# Nanobody design against a DUF4158 domain-containing protein

The target was a DUF4158 domain-containing protein from Actinomycetes.

Target sequence: MARLRSFPEIGRVELIRHFTLTDADEAFLRKFRTGRNLFGAAVQLCALPWLGYVPDDVSSAPAAAVGRLSQCLGVPMGELRDYGARSQTRTDHLREIAAYAGWRCAAGTMSSSPSRCGA

Starting nanobody, numbered sequentially along the chain: DVQLQESGGGLVQAGGSLRLSCAASGSFSSASWAGWWRQAPGKEREFVARIESDGDTDLADSVKGRFTISIDSAENTLALQMNRLKPEDTAVYYCFAWRGGGYWGQGTQVTVSS

This is the structural model for those sequences.
């Protein structure tokens, strides 16, 4: 679809529903050792159940969503600008996130509606 | 789990200095990153400074050249040295650490009078 490059706008309901990390999400994100990588991975992790895909330009995520995660993770918003400069890094992270998201849903860990589990 | 407690806040005249400290129940040297954020009345919490596990530091543009962040491994404290303070630096300052999850302190008030 032509929408795979950039993020769409987000409403307040979707913002709170999808850009709120659970304890399990934080435990999974622990594997990412830098603030930049953890921040970028968190954006991708939240985007997947929201959109059913993750846009290629992770830095295009809505400012409200980025700001919410920035405060949760203690990472300045500007770090996201440089995330995914190496496309292989972003793609590798997305593979791990997709595997976790399947495990999370299969293990009964629900961060969104059941209709979004199983991707 | 990590408990964080800030200290060193207070009232200071513009141009003065303060040193904030944050004590932790867990080691800062094993944290992936730790830092300071601040919140002025009526504003959202904003980034001030961060130190990563490899010792790299990052500071907000508004405080570069005036503030310094460091970890004292012997005391297991995170410090923020604040020099040439301005009234705009008036805020509650929060310590943060990422160590398998995000942990915030309760905050310490810094007031800079003109």
């Amino acid at each position: 679809m032509a929408r795979l490059r950039s993020f769409p706008e987000i409403g307040r309901v979707e913002l709170i529903r999808h850009f709120t990390l659970t304890d399990a999400d934080e435990a999974f994100l622990r594997k990412f050792r830098t603030g930049r990588n953890l921040f970028g991975a968190a954006v991708q992790l939240c985007a997947l159940p929201w959109l059913g895909y993750v846009p290629d330009d992770v830095s295009s995520a809505p400012a409200a969503a980025v700001g919410r995660l920035s405060q949760c993770l203690g990472v300045p918003m500007g770090e996201l600008r440089d995330y995914g400069a190496r496309s292989q890094t972003r793609t590798d992270h997305l593979r791990e996130i997709a595997a976790y998201a399947g495990w999370r849903c299969a293990a009964g860990t629900m961060s969104s509606s059941p209709s979004r589990c199983g991707a | 789990d990590v408990q964080l407690q800030e200290s060193g806040g207070g009232l200071v005249q513009a141009g003065g200095s303060l040193r904030l400290s944050c004590a932790a129940s867990g080691s800062f040297s094993s944290a992936s990153w730790a830092g300071w954020w601040r919140q002025a009345p009526g504003k959202e919490r904003e980034f001030v400074a961060r130190i990563e596990s490899d010792g790299d530091t990052d500071l907000a543009d508004s405080v570069k050249g005036r503030f310094t962040i460091s970890i004292d491994s012997a005391e297991n404290t995170l410090a923020l040295q604040m020099n040439r303070l301005k009234p705009e630096d008036t805020a509650v300052y929060y310590c943060f650490a990422w160590r398998g999850g995000g942990y915030w302190g309760q905050g310490t008030q810094v007031t800079v009078s003109s």

All structures and changes in binding were computed, and none was confirmed by measurement.

## Step 1. p.Phe96Tyr

Per the model, binding after p.Phe96Tyr moved downward from the starting design. Phe96, in the binder's CDR3, had rested against target Leu73 and Gly74, whereas the tyrosine variant could not be docked with confidence. The added hydroxyl may have been hard to accommodate against this largely nonpolar patch.

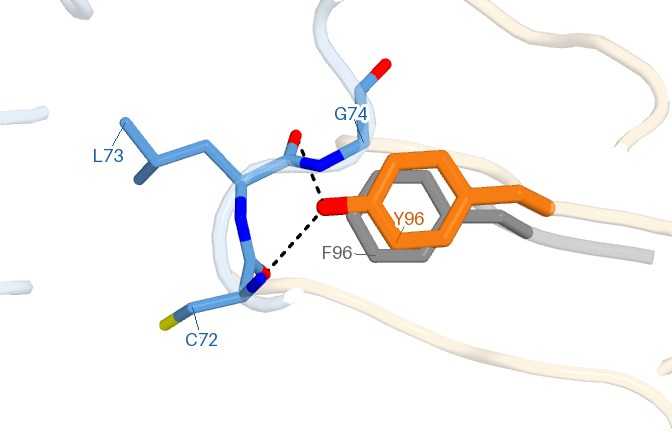
Binder p.Phe96Tyr beside target Cys72, Leu73 and Gly74, with the old side chain gray, the new one orange and target residues blue. Dashes in these pictures mark polar contacts in a single prediction; the description keeps to bonds found in a majority of the models.

## Step 2. p.Trp33Ile

Introducing p.Trp33Ile in CDR1 was predicted to lower binding. The tryptophan had packed against target Thr34, Gly35, Leu38 and Val75 and hydrogen-bonded to the backbone of Leu73 and Gly74. Isoleucine offers neither the broad ring nor its NH donor, which may explain why no reliable complex emerged.

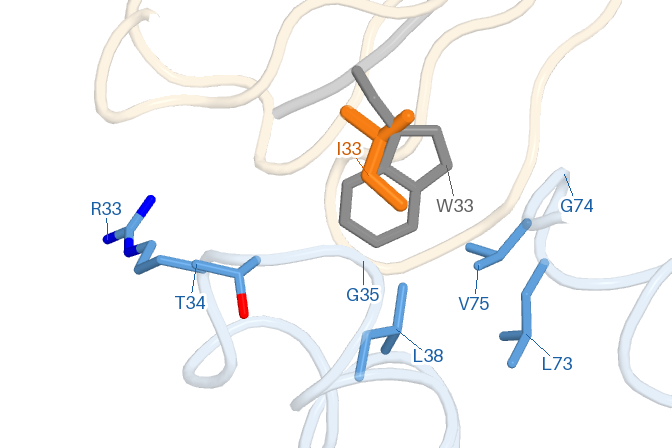
Binder p.Trp33Ile among target Thr34, Gly35, Leu38, Leu73, Gly74 and Val75.

## Step 3. p.Ser32Arg

Relative to the current lead, still the starting design, p.Ser32Arg seemed to strongly disfavor the modelled complex. Ser32 in CDR1 had only grazed target Arg33, and with arginine the binder's placement became uncertain. A positive charge was probably unwelcome so near target Arg30 and Arg33.

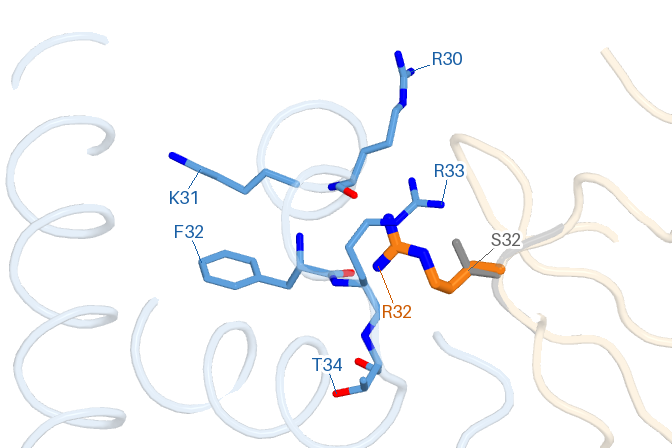
Binder p.Ser32Arg, overlaid on the earlier pose, near target Arg30, Lys31 and Arg33.

## Step 4. p.Asp58Glu

For predicted binding, p.Asp58Glu was highly detrimental. Asp58 in CDR2 had sat close to the like charge of target Glu79. Glutamate kept that charge on a longer side chain, possibly worsening the repulsion, although the variant gave no dependable pose in which to check.

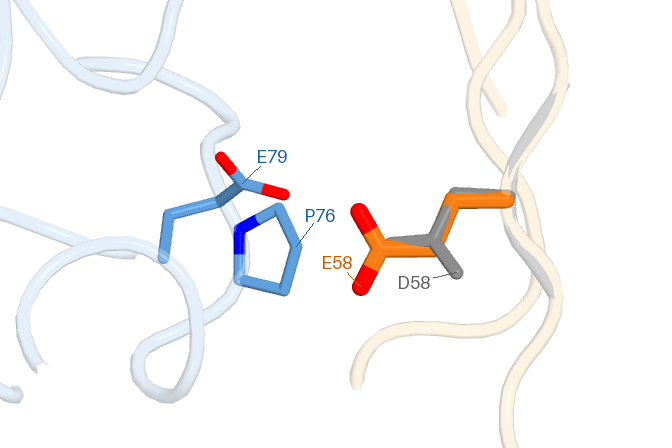
Binder p.Asp58Glu, overlaid on the earlier pose, near target Pro76 and Glu79.

## Step 5. p.Gly102Asn

With p.Gly102Asn, computed affinity diminished sharply versus the current lead. Gly102 in CDR3 had brushed target Glu26 and Cys72, and the asparagine variant found no convincing orientation. Such light contacts explained little, though the loop may have needed glycine's small size or backbone freedom.

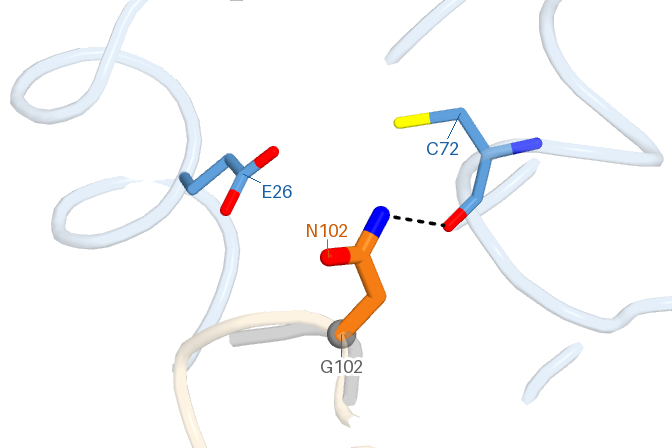
Binder p.Gly102Asn beside target Glu26 and Cys72.

## Step 6. p.Gly101Asn

Modelled binding after p.Gly101Asn moved steeply downward. Gly101, also in CDR3, had made only marginal contact with target Glu26, yet replacing it left the complex poorly defined. A side chain here may have crowded the interface or changed the shape of the turn.

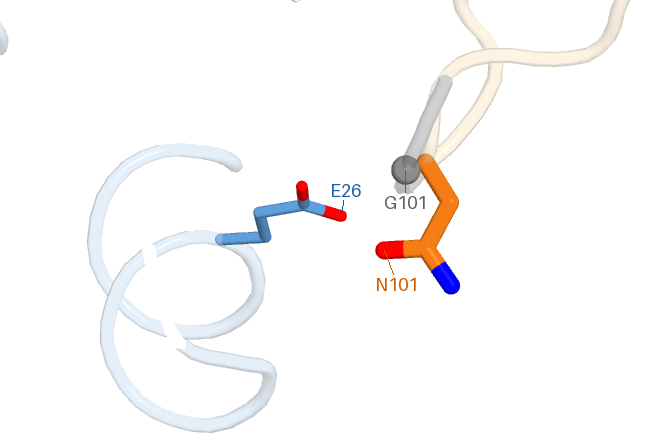
Binder p.Gly101Asn beside target Glu26.

## Step 7. p.Asp58Tyr

Introducing p.Asp58Tyr was predicted to raise binding, and this variant became the current lead. Tyrosine removed the negative charge near target Glu79 and touched Arg36 and Glu79 only lightly. Together with the glutamate result, this suggested that relief of repulsion mattered more than new packing by the ring.

The interface also shifted elsewhere. Binder Trp37 gained contact with target Pro76, and binder Glu52 settled against Thr34 and hydrogen-bonded to the Gly35 backbone. In exchange, the binder lost the hydrogen bonds from Trp33 to target Gly74 and from Gly100 to target Arg30, along with the packing of Arg50 on target Glu79.

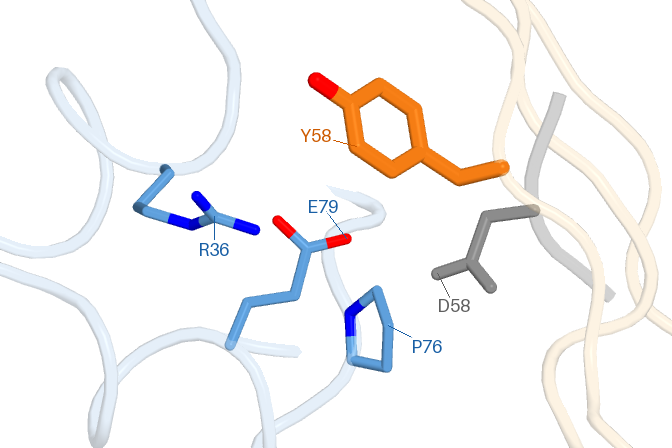
Binder p.Asp58Tyr near target Arg36, Pro76 and Glu79.

## Step 8. p.Trp33Phe

Relative to the current lead, now carrying Tyr58, p.Trp33Phe seemed to heavily disfavor the predicted complex. Trp33 had still covered target Thr34, Gly35, Leu38 and Val75 and bonded to the Leu73 backbone. Phenylalanine gave no trustworthy pose, suggesting that an aromatic ring was insufficient without the indole's size or donor.

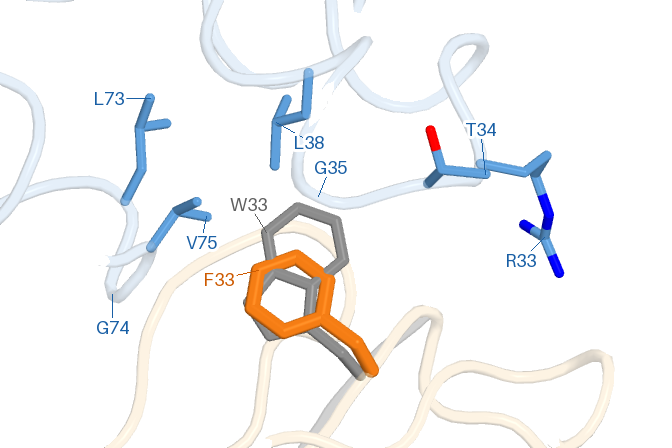
Binder p.Trp33Phe among target Thr34, Gly35, Leu38, Leu73, Gly74 and Val75.

## Step 9. p.Phe96Met

For computed binding, p.Phe96Met was severely detrimental. The phenyl ring had lain against target Leu73 and Gly74, and the methionine variant could not be placed reliably. With tyrosine also disfavored, the site appeared to need a side chain that was both flat and nonpolar.

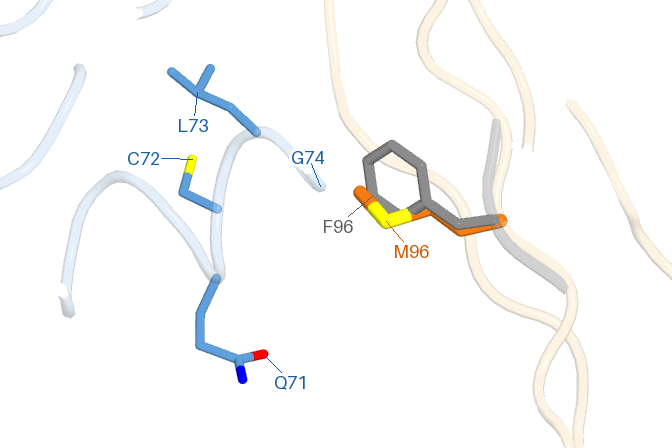
Binder p.Phe96Met, overlaid on the earlier pose, beside target Gln71, Cys72, Leu73 and Gly74.

## Step 10. p.Glu52Tyr

With p.Glu52Tyr, predicted affinity fell far below that of the current lead. Glu52 in CDR2 had packed on target Thr34 and hydrogen-bonded to the Gly35 backbone, while tyrosine left the binding mode unresolved. The bulky ring probably could not present its hydroxyl where the carboxylate had been.

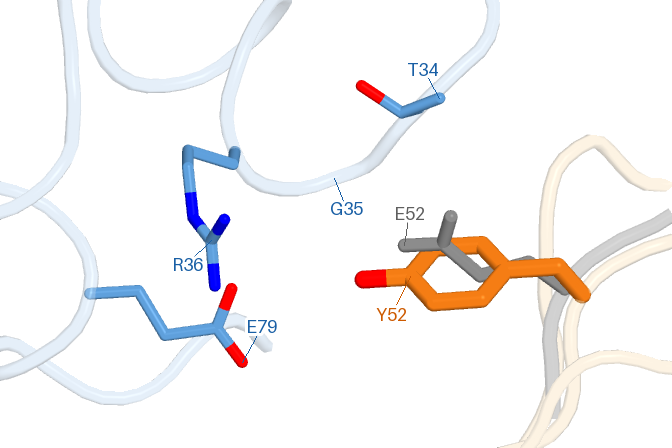
Binder p.Glu52Tyr, overlaid on the earlier pose, near target Thr34, Gly35, Arg36 and Glu79.

## Step 11. p.Arg50Gln

Per the model, binding after p.Arg50Gln moved sharply downward. Arg50 in CDR2 had formed a salt bridge with target Glu79. Glutamine is shorter and neutral, and losing that charge pair was the likely reason the variant had no well-defined pose.

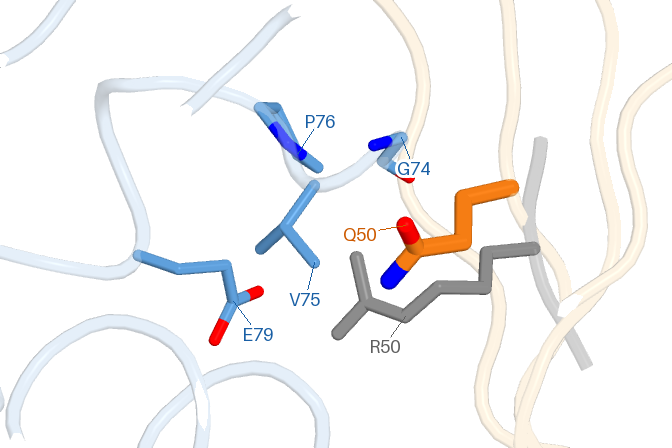
Binder p.Arg50Gln near target Gly74, Val75, Pro76 and Glu79.

## Step 12. p.Gly100Asp

Introducing p.Gly100Asp in CDR3 was expected to raise binding, and it joined Tyr58 in the current lead. Like the glycine before it, the aspartate only skimmed target Glu26 and Arg30, while binder Phe96 picked up contact with target Cys72. Attraction to Arg30 or a steadier loop may have helped, but no salt bridge appeared and the contacts did not settle the cause.

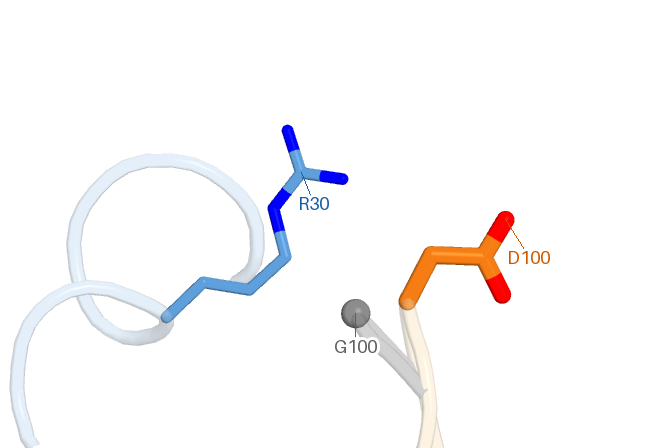
Binder p.Gly100Asp beside target Arg30.

## Step 13. p.Glu52Phe

Relative to the current lead, p.Glu52Phe seemed to greatly disfavor complex formation in the model. The glutamate had again touched target Thr34 and bonded to the Gly35 backbone, and its replacement could not be confidently positioned. A phenyl ring cannot accept that hydrogen bond and may, like tyrosine, have fitted poorly.

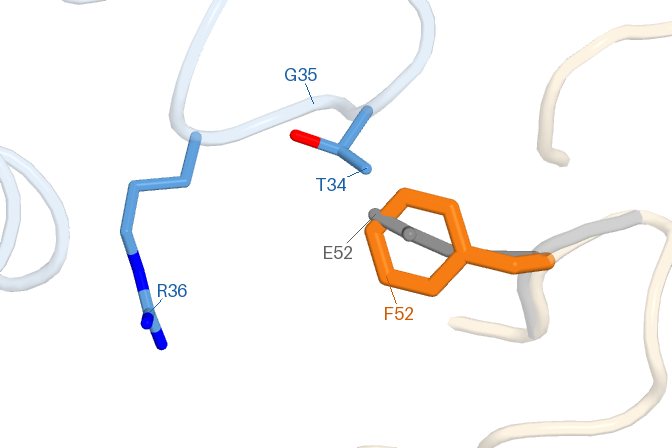
Binder p.Glu52Phe, overlaid on the earlier pose, near target Thr34, Gly35 and Arg36.

## Step 14. p.Phe96Met

For predicted binding, p.Phe96Met on the Asp100 background was highly detrimental. Phe96 by then contacted target Cys72 as well as Leu73 and Gly74, and methionine once more yielded no credible complex. A flexible chain apparently could not stand in for the ring in either background.

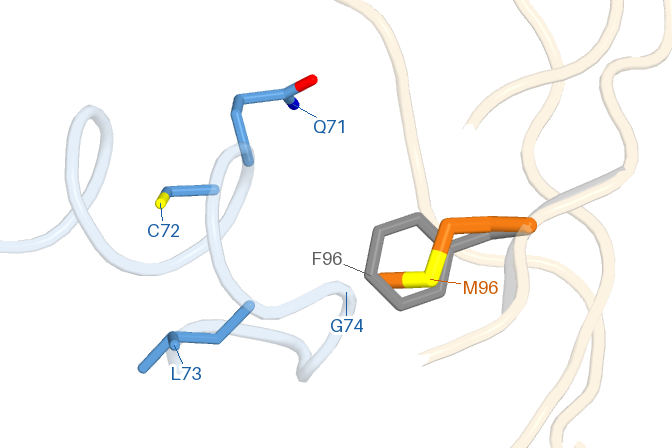
Binder p.Phe96Met, overlaid on the pose of the Asp100 design, beside target Cys72, Leu73 and Gly74.

## Step 15. p.Gly101Thr

With p.Gly101Thr, modelled affinity diminished greatly versus the current lead. The glycine had scarcely met target Glu26, but the threonine variant could not be docked reliably. As with asparagine, limited room or a backbone shape suited to glycine seemed a likelier cause than any lost contact.

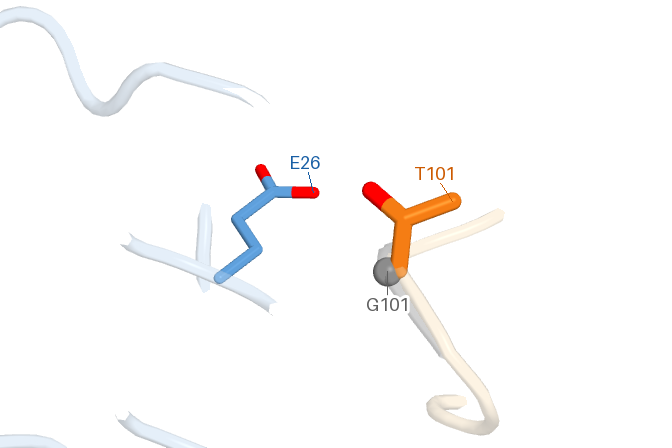
Binder p.Gly101Thr, overlaid on the earlier pose, beside target Glu26.

## Step 16. p.Ser32Leu

Per the model, binding after p.Ser32Leu moved upward, and the current lead now carried Leu32, Tyr58 and Asp100. Where serine had only grazed target Arg33, leucine packed against both Arg30 and Arg33. Arginine side chains have long aliphatic stems, and leucine probably used that surface without the repulsion a binder arginine would bring.

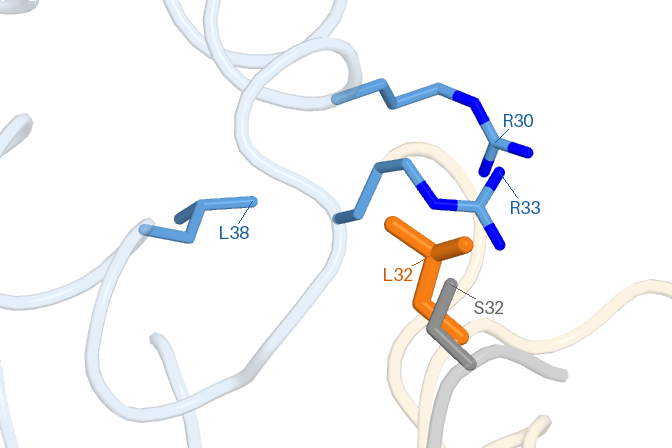
Binder p.Ser32Leu near target Arg30, Arg33 and Leu38.

## Step 17. p.Leu32Asp

Introducing p.Leu32Asp was predicted to lower binding. Leucine's packing against target Arg30 and Arg33 shrank to a faint contact between aspartate and Arg33. Although the charge was complementary, no salt bridge formed, suggesting that nonpolar coverage was worth more at this position.

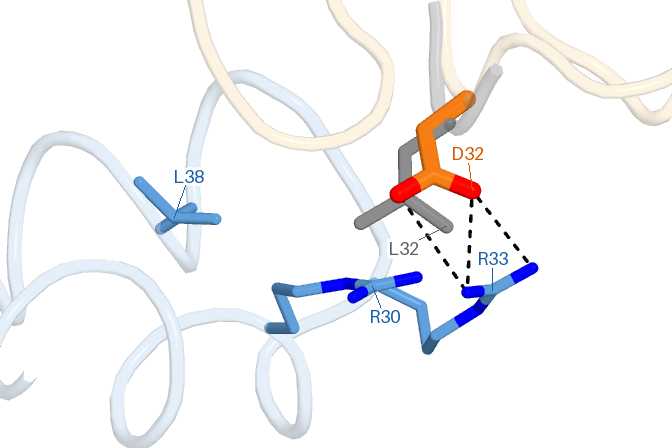
Binder p.Leu32Asp near target Arg30, Arg33 and Leu38.

## Step 18. p.Trp33Phe

Relative to the current lead, p.Trp33Phe seemed to strongly disfavor the computed complex. Trp33 now packed on target Leu73 as well as Thr34, Gly35, Leu38 and Val75, and kept its bond to the Leu73 backbone. Phenylalanine again left the pose uncertain, so neighboring Leu32 evidently did not make up for the missing indole.

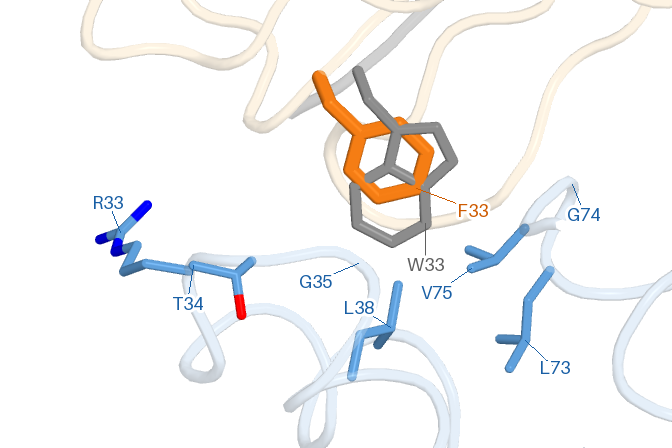
Binder p.Trp33Phe in the Leu32 design, among target Thr34, Gly35, Leu38, Leu73 and Val75.

## Step 19. p.Glu52Asp

For modelled binding, p.Glu52Asp was severely detrimental. Glutamate had reached target Thr34 and the Gly35 backbone, whereas aspartate kept no consistent contact with the target. Since the charge was unchanged, the side chain was probably just too short. Taken with the aromatic variants, this pointed to a need for a hydrogen-bond acceptor with glutamate's reach and slim shape.

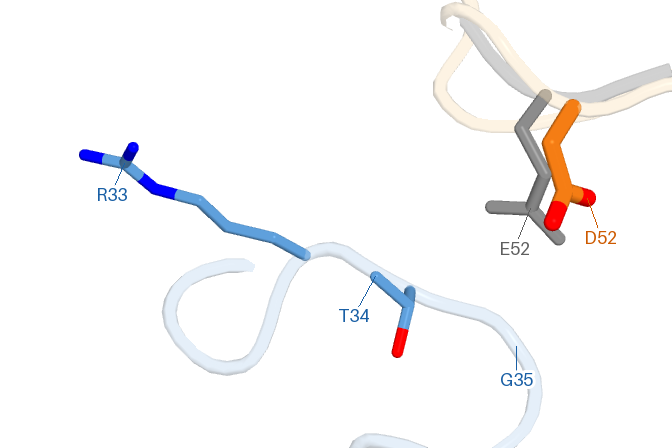
Binder p.Glu52Asp near target Arg33, Thr34 and Gly35.

## The resulting design

The best design overall came from step 16 and combined the mutations p.Ser32Leu, p.Asp58Tyr and p.Gly100Asp. It was predicted to bind far better than the starting nanobody, with a confidently modelled interface.

Final sequence: DVQLQESGGGLVQAGGSLRLSCAASGSFSSALWAGWWRQAPGKEREFVARIESDGDTYLADSVKGRFTISIDSAENTLALQMNRLKPEDTAVYYCFAWRDGGYWGQGTQVTVSS

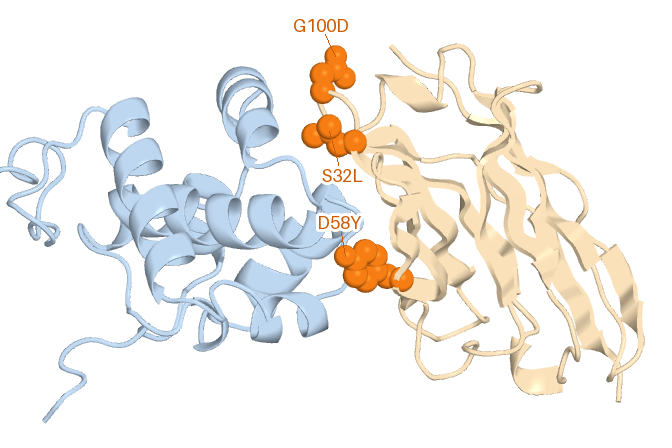
The whole final complex, with the target pale blue, the binder pale orange and the side chains of p.Ser32Leu, p.Asp58Tyr and p.Gly100Asp as orange spheres.

## What the predictions favored for this target

The predictions favored an aromatic core over target Leu38 and the stretch from Leu73 to Pro76. Binder position 33 needed tryptophan, which combined broad packing with a hydrogen bond to the Leu73 backbone, and position 96 preferred phenylalanine against Leu73 and Gly74. Binder Trp37 covered target Gly74 through Pro76, Phe47 met Pro76, Trp98 lay against Glu26, Arg30, Leu38 and Leu73, and the Arg99 backbone bonded to Arg30. These last positions were never varied, so their importance was inferred from contacts alone.

Around that core, the models favored arginine at binder position 50 to pair with target Glu79, and glutamate at 52 to reach the Gly35 backbone. They preferred nonpolar leucine at 32 against target Arg30 and Arg33, and neutral tyrosine at 58 near Glu79. Aspartate at 100 was also favored, for less clear reasons.

The predictions argued against either charge at binder position 32, an acid at 58, a neutral amide at 50, and a shorter or aromatic residue at 52. They also disfavored smaller replacements for Trp33, a hydroxyl or flexible chain at 96, and each substitution tried at Gly101 and Gly102, even though those glycines hardly touched the target.